# Substitutions in a minibinder against a baculovirus protein

The starting design is a 74-residue minibinder with three helices, modelled against the uncharacterized 9.5 kDa protein of the HE65-PK2 intergenic region of Autographa californica nuclear polyhedrosis virus.

Target sequence: MSILKVVEACNLAHTFLKLGYLFRAKTCLDIALDNLELLRRKTNIKEVAVMLNKKTTECLQLKRKIDKKIAQRVLIKIYTIK

Starting design: EEEIEDEEEPEKVRLIRRLMRRNMRKHMRIARKIIRKIVRSGAMPRKTAKIIVEVPAMFVMIAPNKAIQEKVLQ

Predicted starting complex, target first:
Amino acid sequence: MSILKVVEACNLAHTFLKLGYLFRAKTCLDIALDNLELLRRKTNIKEVAVMLNKKTTECLQLKRKIDKKIAQRVLIKIYTIK
Amino acid sequence: EEEIEDEEEPEKVRLIRRLMRRNMRKHMRIARKIIRKIVRSGAMPRKTAKIIVEVPAMFVMIAPNKAIQEKVLQ
């Protein structure tokens, strides 16, 4: 069920992010985004679409934050090699 | 590709999943009752009633996860 998949994926993404598991958090956000898209395709109700788009934007913003953290880790590795 | 040392889901993540699934079942029971009342009233079809009730419920089910995470992951 797409609603419950979004809820579970968002909750796991925040949990993994707090624990420092950046790739697992990103994977969970991708799952949430996929299921949000499925939900958007099921409805033409404007108020529902606005709510779904708001959550989609939140997930995309968090995903960008995680990508920045991943890039930061890569730069630290390059510097410590020489 | 970054390697993660943790190959098993930590016990705390398992506990969080269980607690959150319990919360999800609670809210879905409430949502189903509301959906049935709307459908019995004849105001709209079940498909529409499901969407207008369940999508806001999704936000309610996500909102308390910070408190649960702080209790378990602390």

All structures and effects described here come from computation, with no experimental measurement.

The binder's first helix lies along target residues Leu4 to Phe16, with binder Arg17 and Arg21 forming salt bridges to target Glu8. Its second helix sets Val55, Met58 and Phe59 against a largely hydrophobic target surface that includes Ile3, Val7, Val48 and Met51. Its third helix reaches target Thr15, Lys18 and Leu19. Every substitution below is in the binder.

1. What does Glu2Asp + Thr48Arg do, given that Glu2 only grazes target Arg73 and Lys77, and Thr48 grazes target Ile45? Result: Predicted binding is essentially unchanged, so the starting design stays. Asp2 brushes target Phe23, and Arg48 rests against target Ile45. Both positions appear peripheral, which may explain their tolerance.

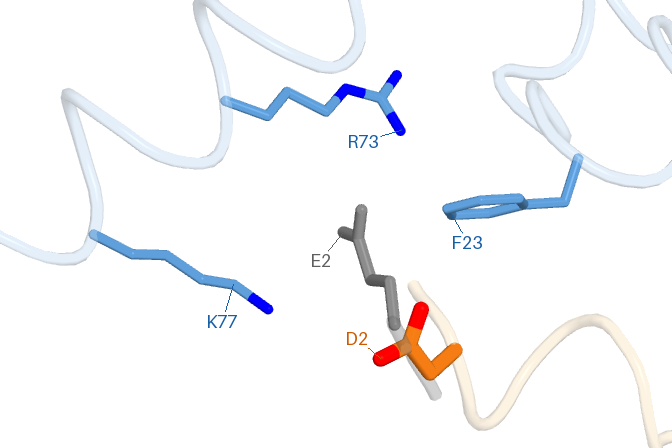
Glu2Asp with target Phe23, Arg73 and Lys77, showing the old side chain in gray, the new in orange and target residues in blue. Here and below, any dashes link polar atoms that lie close in one sampled model; only those that persist from model to model count as bonds in the text.

2. Binder Arg17 pairs with target Glu8 and touches target Leu12, while binder Lys47 has no consistent partner. How does Arg17Trp + Lys47Asp fare? Result: The variant is predicted to bind about as well as the start. Trp17 covers the same target residues, although both salt bridges to target Glu8 disappear. Packing by the broad ring may make up for them.

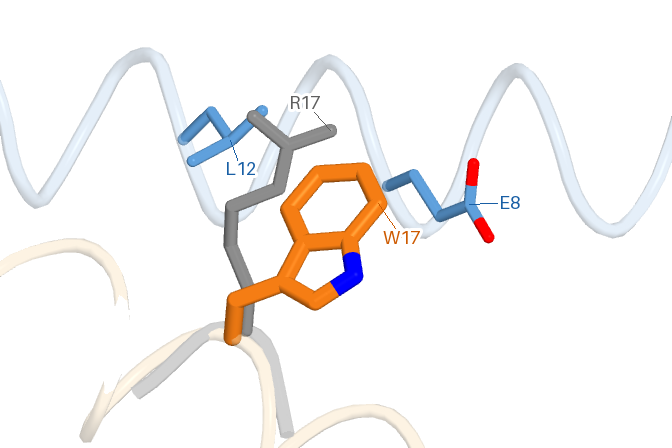
Arg17Trp beside target Glu8 and Leu12.

3. What follows from Arg17Ile + Met58Trp, which replaces that same arginine and a methionine nestled among target Ile3, Val6, Val7 and Leu36? Result: The pair is predicted to impair binding severely, and the binder cannot be placed reliably. Tryptophan may be too bulky for a site that suits flexible methionine, though the loss of Arg17 could also contribute.

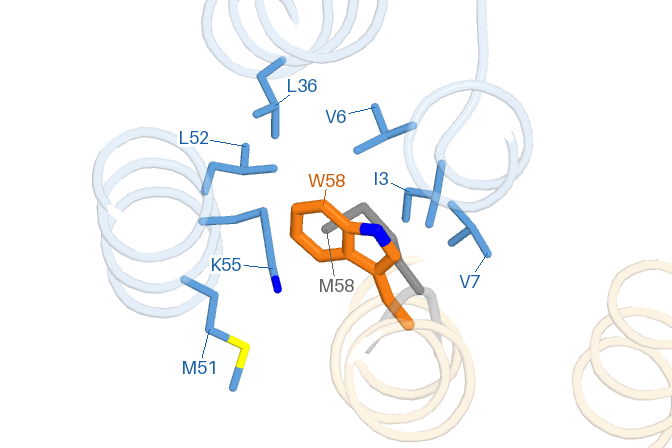
Met58Trp among target Ile3, Val6, Val7, Leu36 and their neighbours.

4. Binder Met20, in the first helix, lies against target Asn11. What is the effect of Glu2Asp + Met20Gln, which also shortens the loosely engaged Glu2? Result: Modelled binding holds steady. Gln20 keeps the contact and hydrogen-bonds to target Thr15, while Asp2 meets target Phe23. Binder Met58 and Met61 lose some packing, perhaps cancelling the gains.

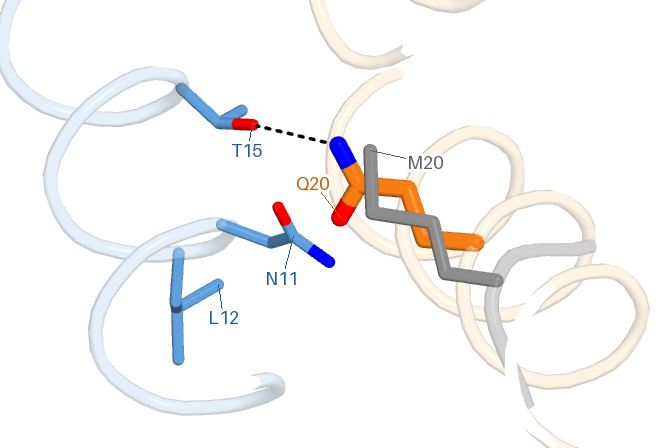
Met20Gln with target Asn11, Leu12 and Thr15.

5. How does Glu54Phe + Leu73Val compare, when Glu54 touches target Ile3 and Leu73, in the third helix, touches target Lys18 and Leu19? Result: It is predicted to impair binding. Phe54 reaches target Met1 as well as Ile3, but Val73 only skims target Lys18. Valine's shorter reach is a plausible cause, although neither substitution is tested alone.

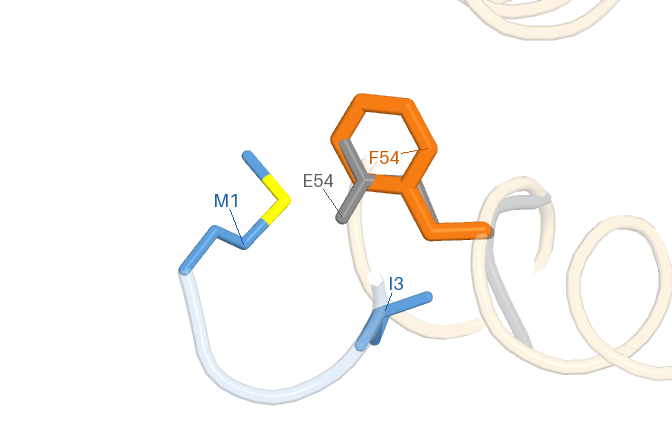
Glu54Phe next to target Met1 and Ile3.

6. Binder Val55 sits against target Val48 and Leu52, and binder Met20 against target Asn11. What happens with Met20Leu + Val55Lys? Result: Predicted binding is greatly impaired, with no dependable placement of the binder. Since position 20 has already accepted glutamine, the likelier problem is the cost of burying a charged lysine among hydrophobic side chains.

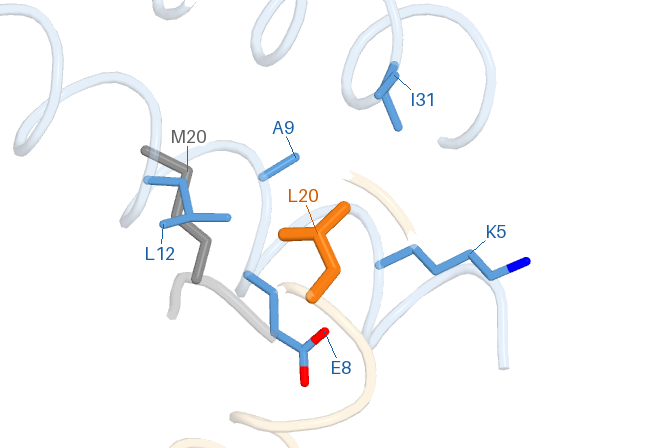
Met20Leu, with the old binder overlaid on the new pose, near target Lys5, Glu8, Ala9, Leu12 and Ile31.

7. What if Met28Phe + Val55Leu enlarges both Met28, which touches target Leu4, and Val55, beside target Val48 and Leu52? Result: Little change in binding is predicted. The binder shifts, bringing Phe28 against target Ile3, Leu4 and Val7, and Leu55 against target Ile3, Val48 and Met51. Losses elsewhere, including the salt bridge from binder Arg21, may offset the new packing.

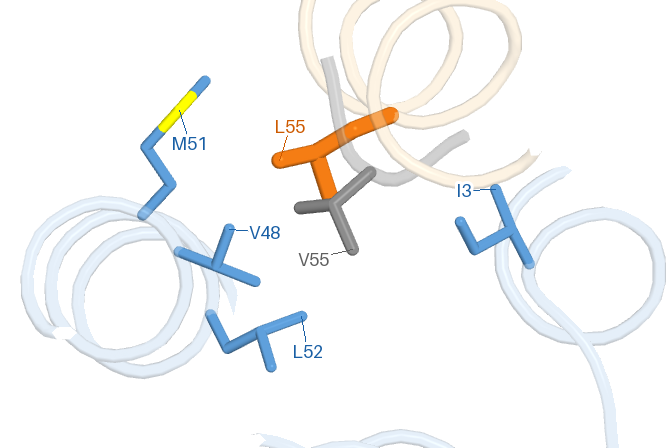
Val55Leu with target Ile3, Val48, Met51 and Leu52.

8. Binder Met20 contacts target Asn11, and binder Pro56 contacts target Met51. Where does Met20Ser + Pro56Phe leave the design? Result: It stays about level in predicted binding. Ser20 hydrogen-bonds to target Asn11, and Phe56 still meets target Met51. Each keeps its partner, suggesting some freedom in side-chain size at both sites.

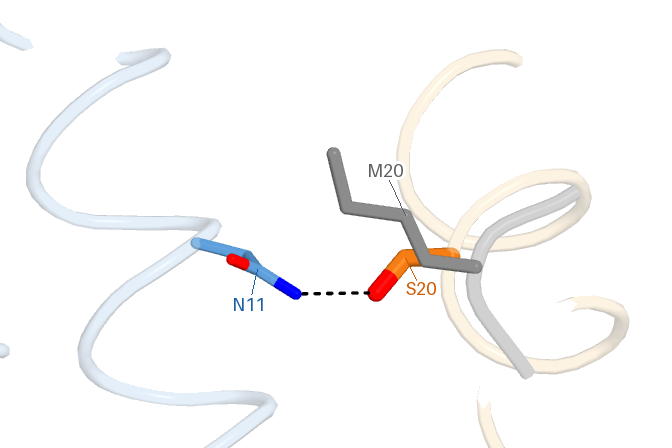
Met20Ser beside target Asn11.

9. What comes of Ile51Met + Glu70Asp, where Ile51 in the second helix touches target Thr43 and Val48, and Glu70 in the third hardly reaches target Lys18? Result: This variant is predicted to improve binding slightly and becomes the best design so far. Binder Met51 keeps the same partners, Asp70 forms a salt bridge with target Lys18, and binder Thr48 settles against target Ile45. The charge pair may help, but the two substitutions cannot be credited separately.

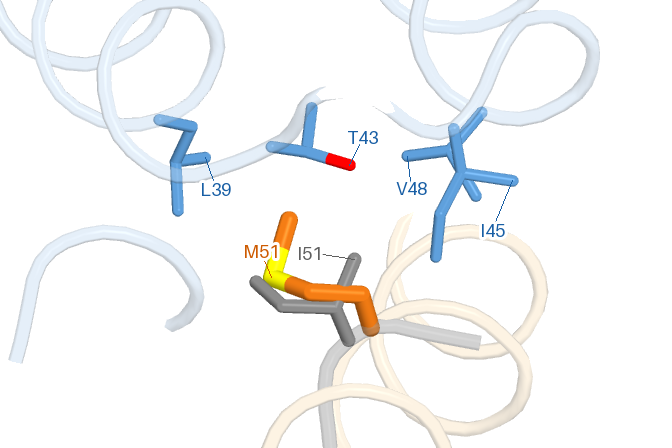
Ile51Met among target Leu39, Thr43, Ile45 and Val48.

10. In this new background, binder Glu8 has no regular partner and binder Thr48 touches target Ile45. What does Glu8Tyr + Thr48Leu do? Result: It is predicted to impair binding slightly and is set aside. Tyr8 finds no partner, and Leu48 stays on target Ile45. Binder Met51 loses touch with target Val48, which might account for the small decline.

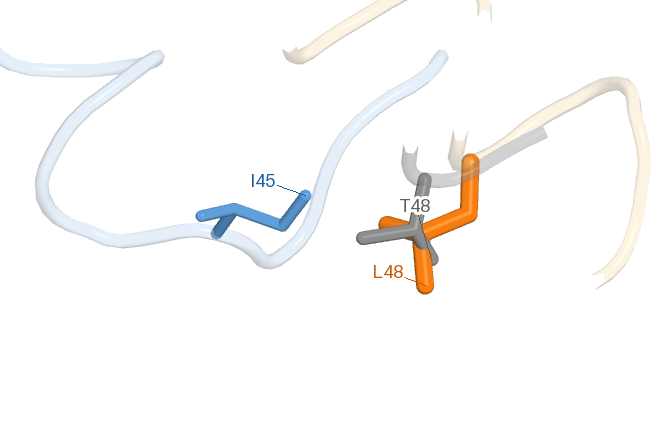
Thr48Leu beside target Ile45.

11. Binder Phe59 lies against target Met51 and Lys55, and Ile62, in the following loop, against target Val7, Cys10 and Lys55. How does Phe59Pro + Ile62Glu fare? Result: Binding is predicted to be severely impaired, and no trustworthy pose emerges. Proline removes the ring and may distort the helix, while glutamate brings charge to a mostly nonpolar patch. Either could be responsible.

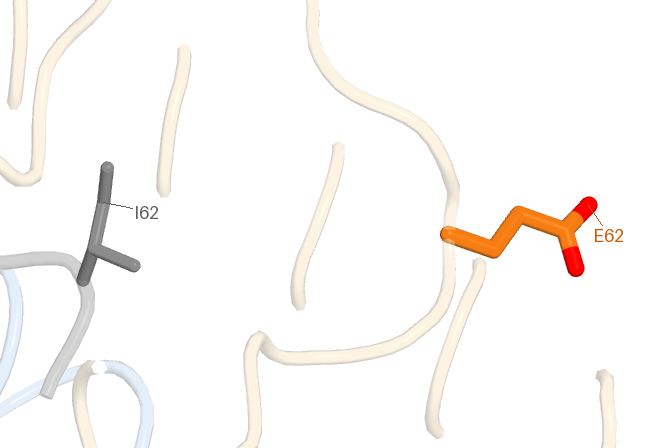
Ile62Glu, with the old binder overlaid on the new pose and no target residue near enough to draw.

12. What is the effect of Arg17Phe + Phe59Ile, which replaces a salt-bridge partner of target Glu8 and the ring beside target Met51 and Lys55? Result: The combination is predicted to impair binding greatly, leaving the binder's position uncertain. Position 17 accepts an aromatic residue in variant 2, so suspicion falls on Ile59, which may not fill the space left by phenylalanine.

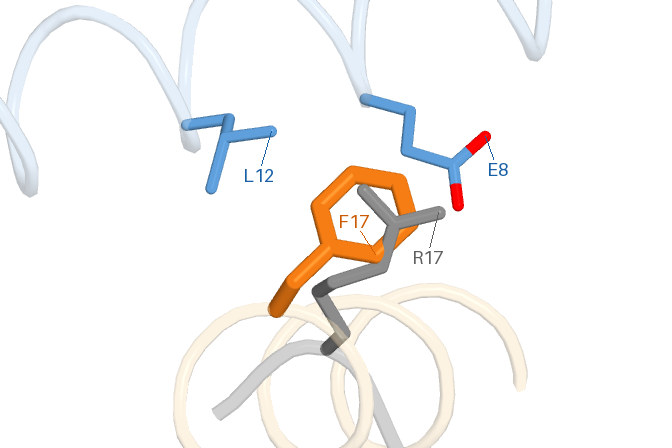
Arg17Phe with target Glu8 and Leu12.

13. Binder Glu7 forms a salt bridge with target Arg24, and binder Ile62 touches target Val7, Cys10 and Lys55. What follows from Glu7Val + Ile62Tyr? Result: No appreciable change in binding is predicted. Val7 gives up the salt bridge but makes a backbone hydrogen bond to target Tyr21. Tyr62 keeps the old partners and adds target Asn11, so a large uncharged side chain seems acceptable there.

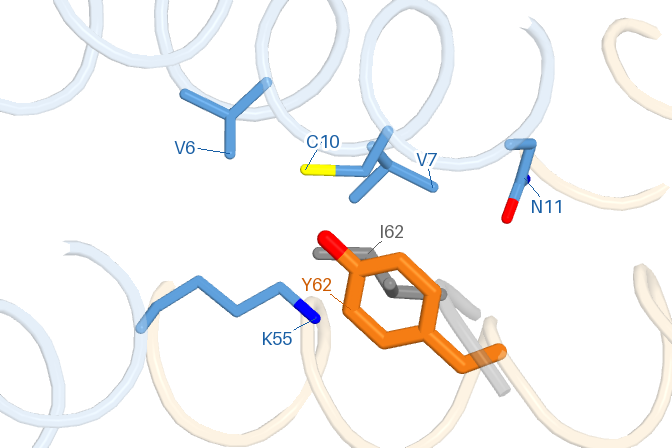
Ile62Tyr among target Val6, Val7, Cys10, Asn11 and Lys55.

14. Neither Pro10, in the binder's first helix, nor Lys66, in the loop before its third, steadily contacts the target. What does Pro10Met + Lys66Asn do? Result: The pair is predicted to improve binding and is carried forward in the best design so far. Met10 meets target Tyr21, and binder Glu3 engages target Tyr21 and Leu22, while Asn66 has no steady partner. Methionine suits an aromatic neighbour, and removing proline may steady the helix, though a contribution from Asn66 cannot be excluded.

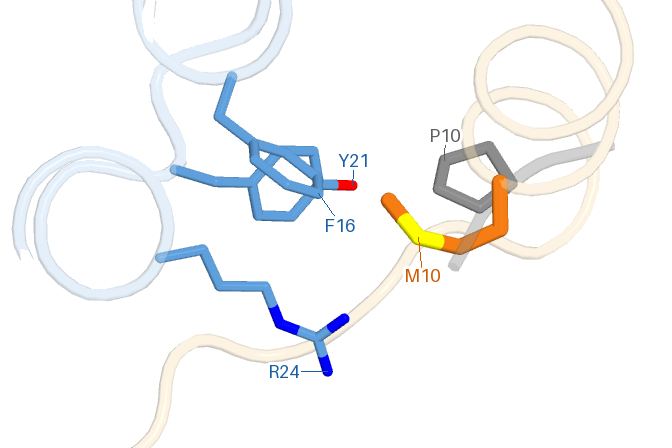
Pro10Met with target Phe16, Tyr21 and Arg24.

15. How does Met20Phe + Thr48Arg compare, with Met20 resting on target Asn11 and Thr48 on target Ile45? Result: Computed binding remains much the same. Both new side chains keep those partners, so their extra bulk seems to add little. Binder Glu2 takes over from Glu3 in contacting target Tyr21 and Leu22.

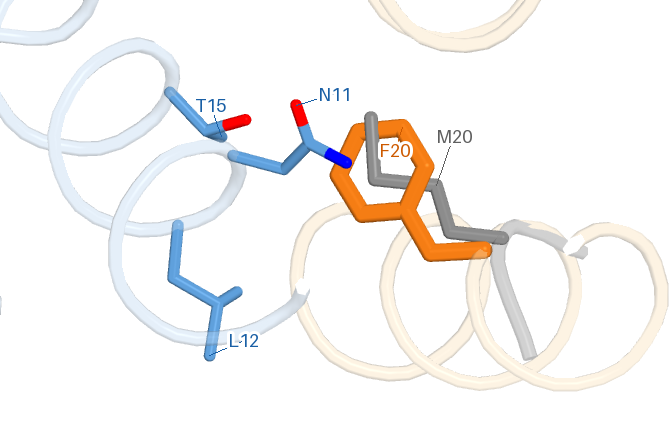
Met20Phe near target Asn11, Leu12 and Thr15.

16. Binder Glu1 pairs with target Lys77, while binder Glu9 touches target Leu19 and hydrogen-bonds to target Tyr21. What happens with Glu1Pro + Glu9Asp? Result: Binding is predicted to improve slightly, making this the best design so far. Pro1 trades the salt bridge for contact with target Phe23, and Asp9 preserves the glutamate's interactions. Proline against an aromatic ring may be favorable, but the contacts do not settle which substitution helps.

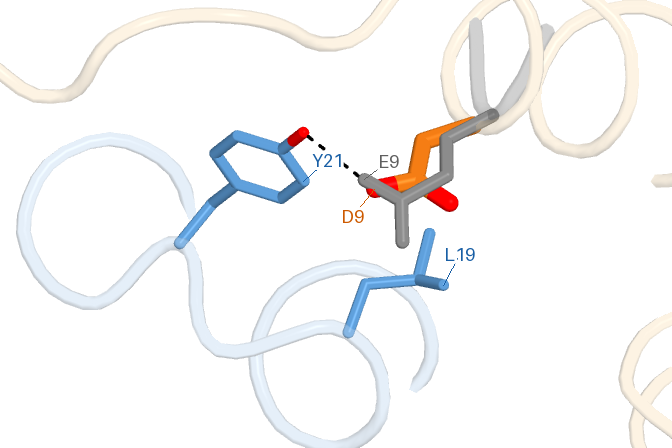
Glu9Asp beside target Leu19 and Tyr21.

17. What does Met20Gln + Ile52Val do, when Met20 touches target Asn11 and Ile52 only brushes target Ile45 and Val48? Result: The variant is predicted to be roughly neutral for binding and is not kept. Gln20 and Val52 reproduce the old contacts, which suggests that neither site depends closely on its original side chain.

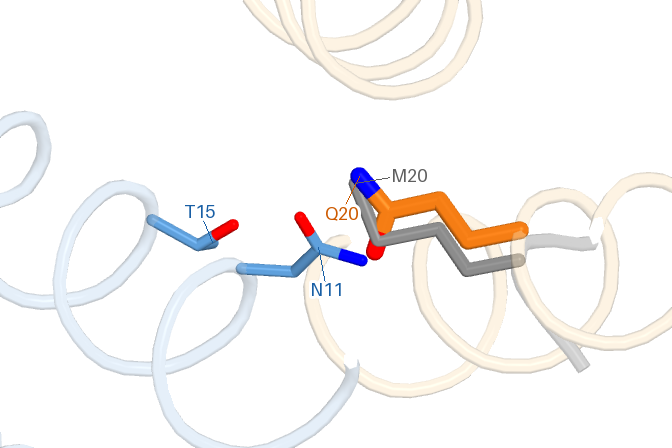
Met20Gln with target Asn11 and Thr15.

18. What about Ile52Val + Phe59Leu, which trims the same marginal isoleucine and replaces the ring against target Met51 and Lys55? Result: It is predicted to impair binding severely. Val52 touches target Ile45 and Leu59 touches target Met51, Leu52 and Lys55, but the binder shifts and its Glu3 loses target Tyr21 and Leu22. Because Val52 is tolerated in variant 17, Leu59 is the probable cause. The ring may hold the binder in register.

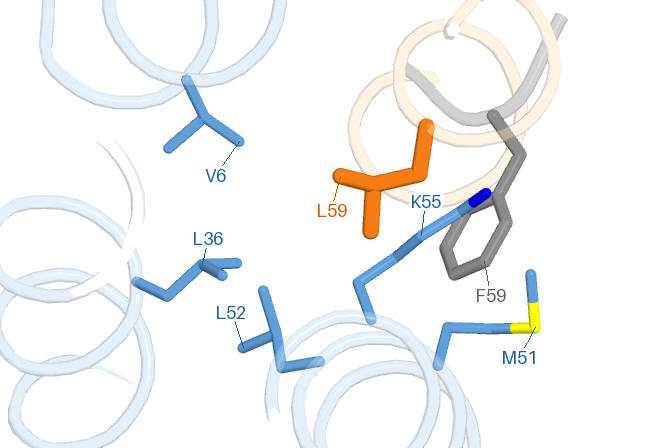
Phe59Leu among target Val6, Leu36, Met51, Leu52 and Lys55.

19. Glu5, in the binder's opening loop, touches target Tyr21 and pairs with target Arg24, while binder Thr48 meets target Ile45. How does Glu5Val + Thr48Leu fare? Result: Predicted binding hardly moves. Val5 lies against both former partners without the salt bridge, Leu48 keeps target Ile45, and binder Met10 loses target Tyr21. Nonpolar contact may compensate for the missing charge pair.

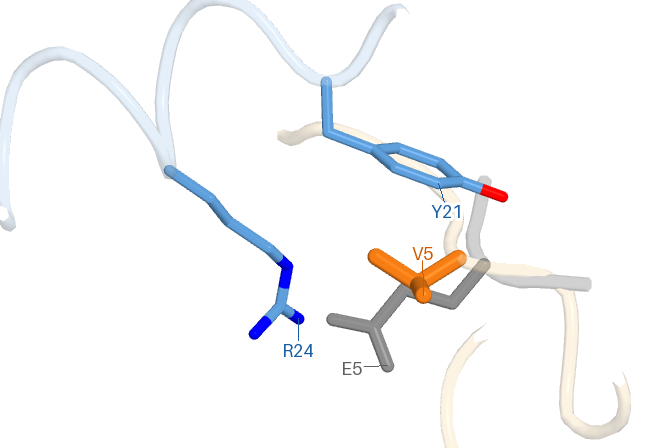
Glu5Val beside target Tyr21 and Arg24.

The best design overall is variant 16, which carries Glu1Pro + Glu9Asp + Pro10Met + Ile51Met + Lys66Asn + Glu70Asp. Together these substitutions are predicted to improve binding greatly over the start, and the interface is modelled with confidence.

Final design: PEEIEDEEDMEKVRLIRRLMRRNMRKHMRIARKIIRKIVRSGAMPRKTAKMIVEVPAMFVMIAPNNAIQDKVLQ

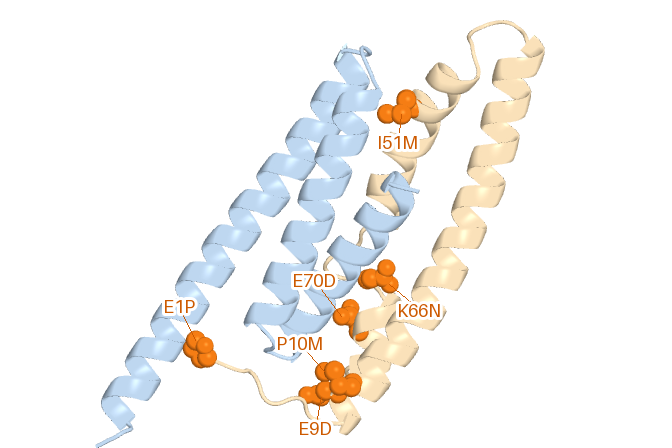
The final complex, with the target in pale blue, the binder in pale orange and side chains that differ from the start as orange spheres.

The predictions favor a binder that keeps a hydrophobic core at positions 55, 58, 59 and 62, facing target Ile3, Val7, Val48, Met51 and their neighbours. The case for binder Phe59 is strongest, since variants carrying proline, isoleucine or leucine there all fare far worse. Methionine appears to suit position 58, valine or leucine position 55, and isoleucine or tyrosine position 62. Charge at 55 or 62, tryptophan at 58 and a shorter residue in place of Leu73 are best avoided, although each warning rests on paired substitutions.

Around that core, the favored design has Arg17 and Arg21 facing target Glu8, though a variant with Trp17 does about as well without those salt bridges. Binder positions 20 and 48 accept varied side chains with no evident benefit. The predicted gains come with changes at the margins: Met51 near target Thr43, acidic Asp70 opposite target Lys18, and Pro1, Asp9 and Met10 offering packing and hydrogen bonding around target Tyr21 and Phe23.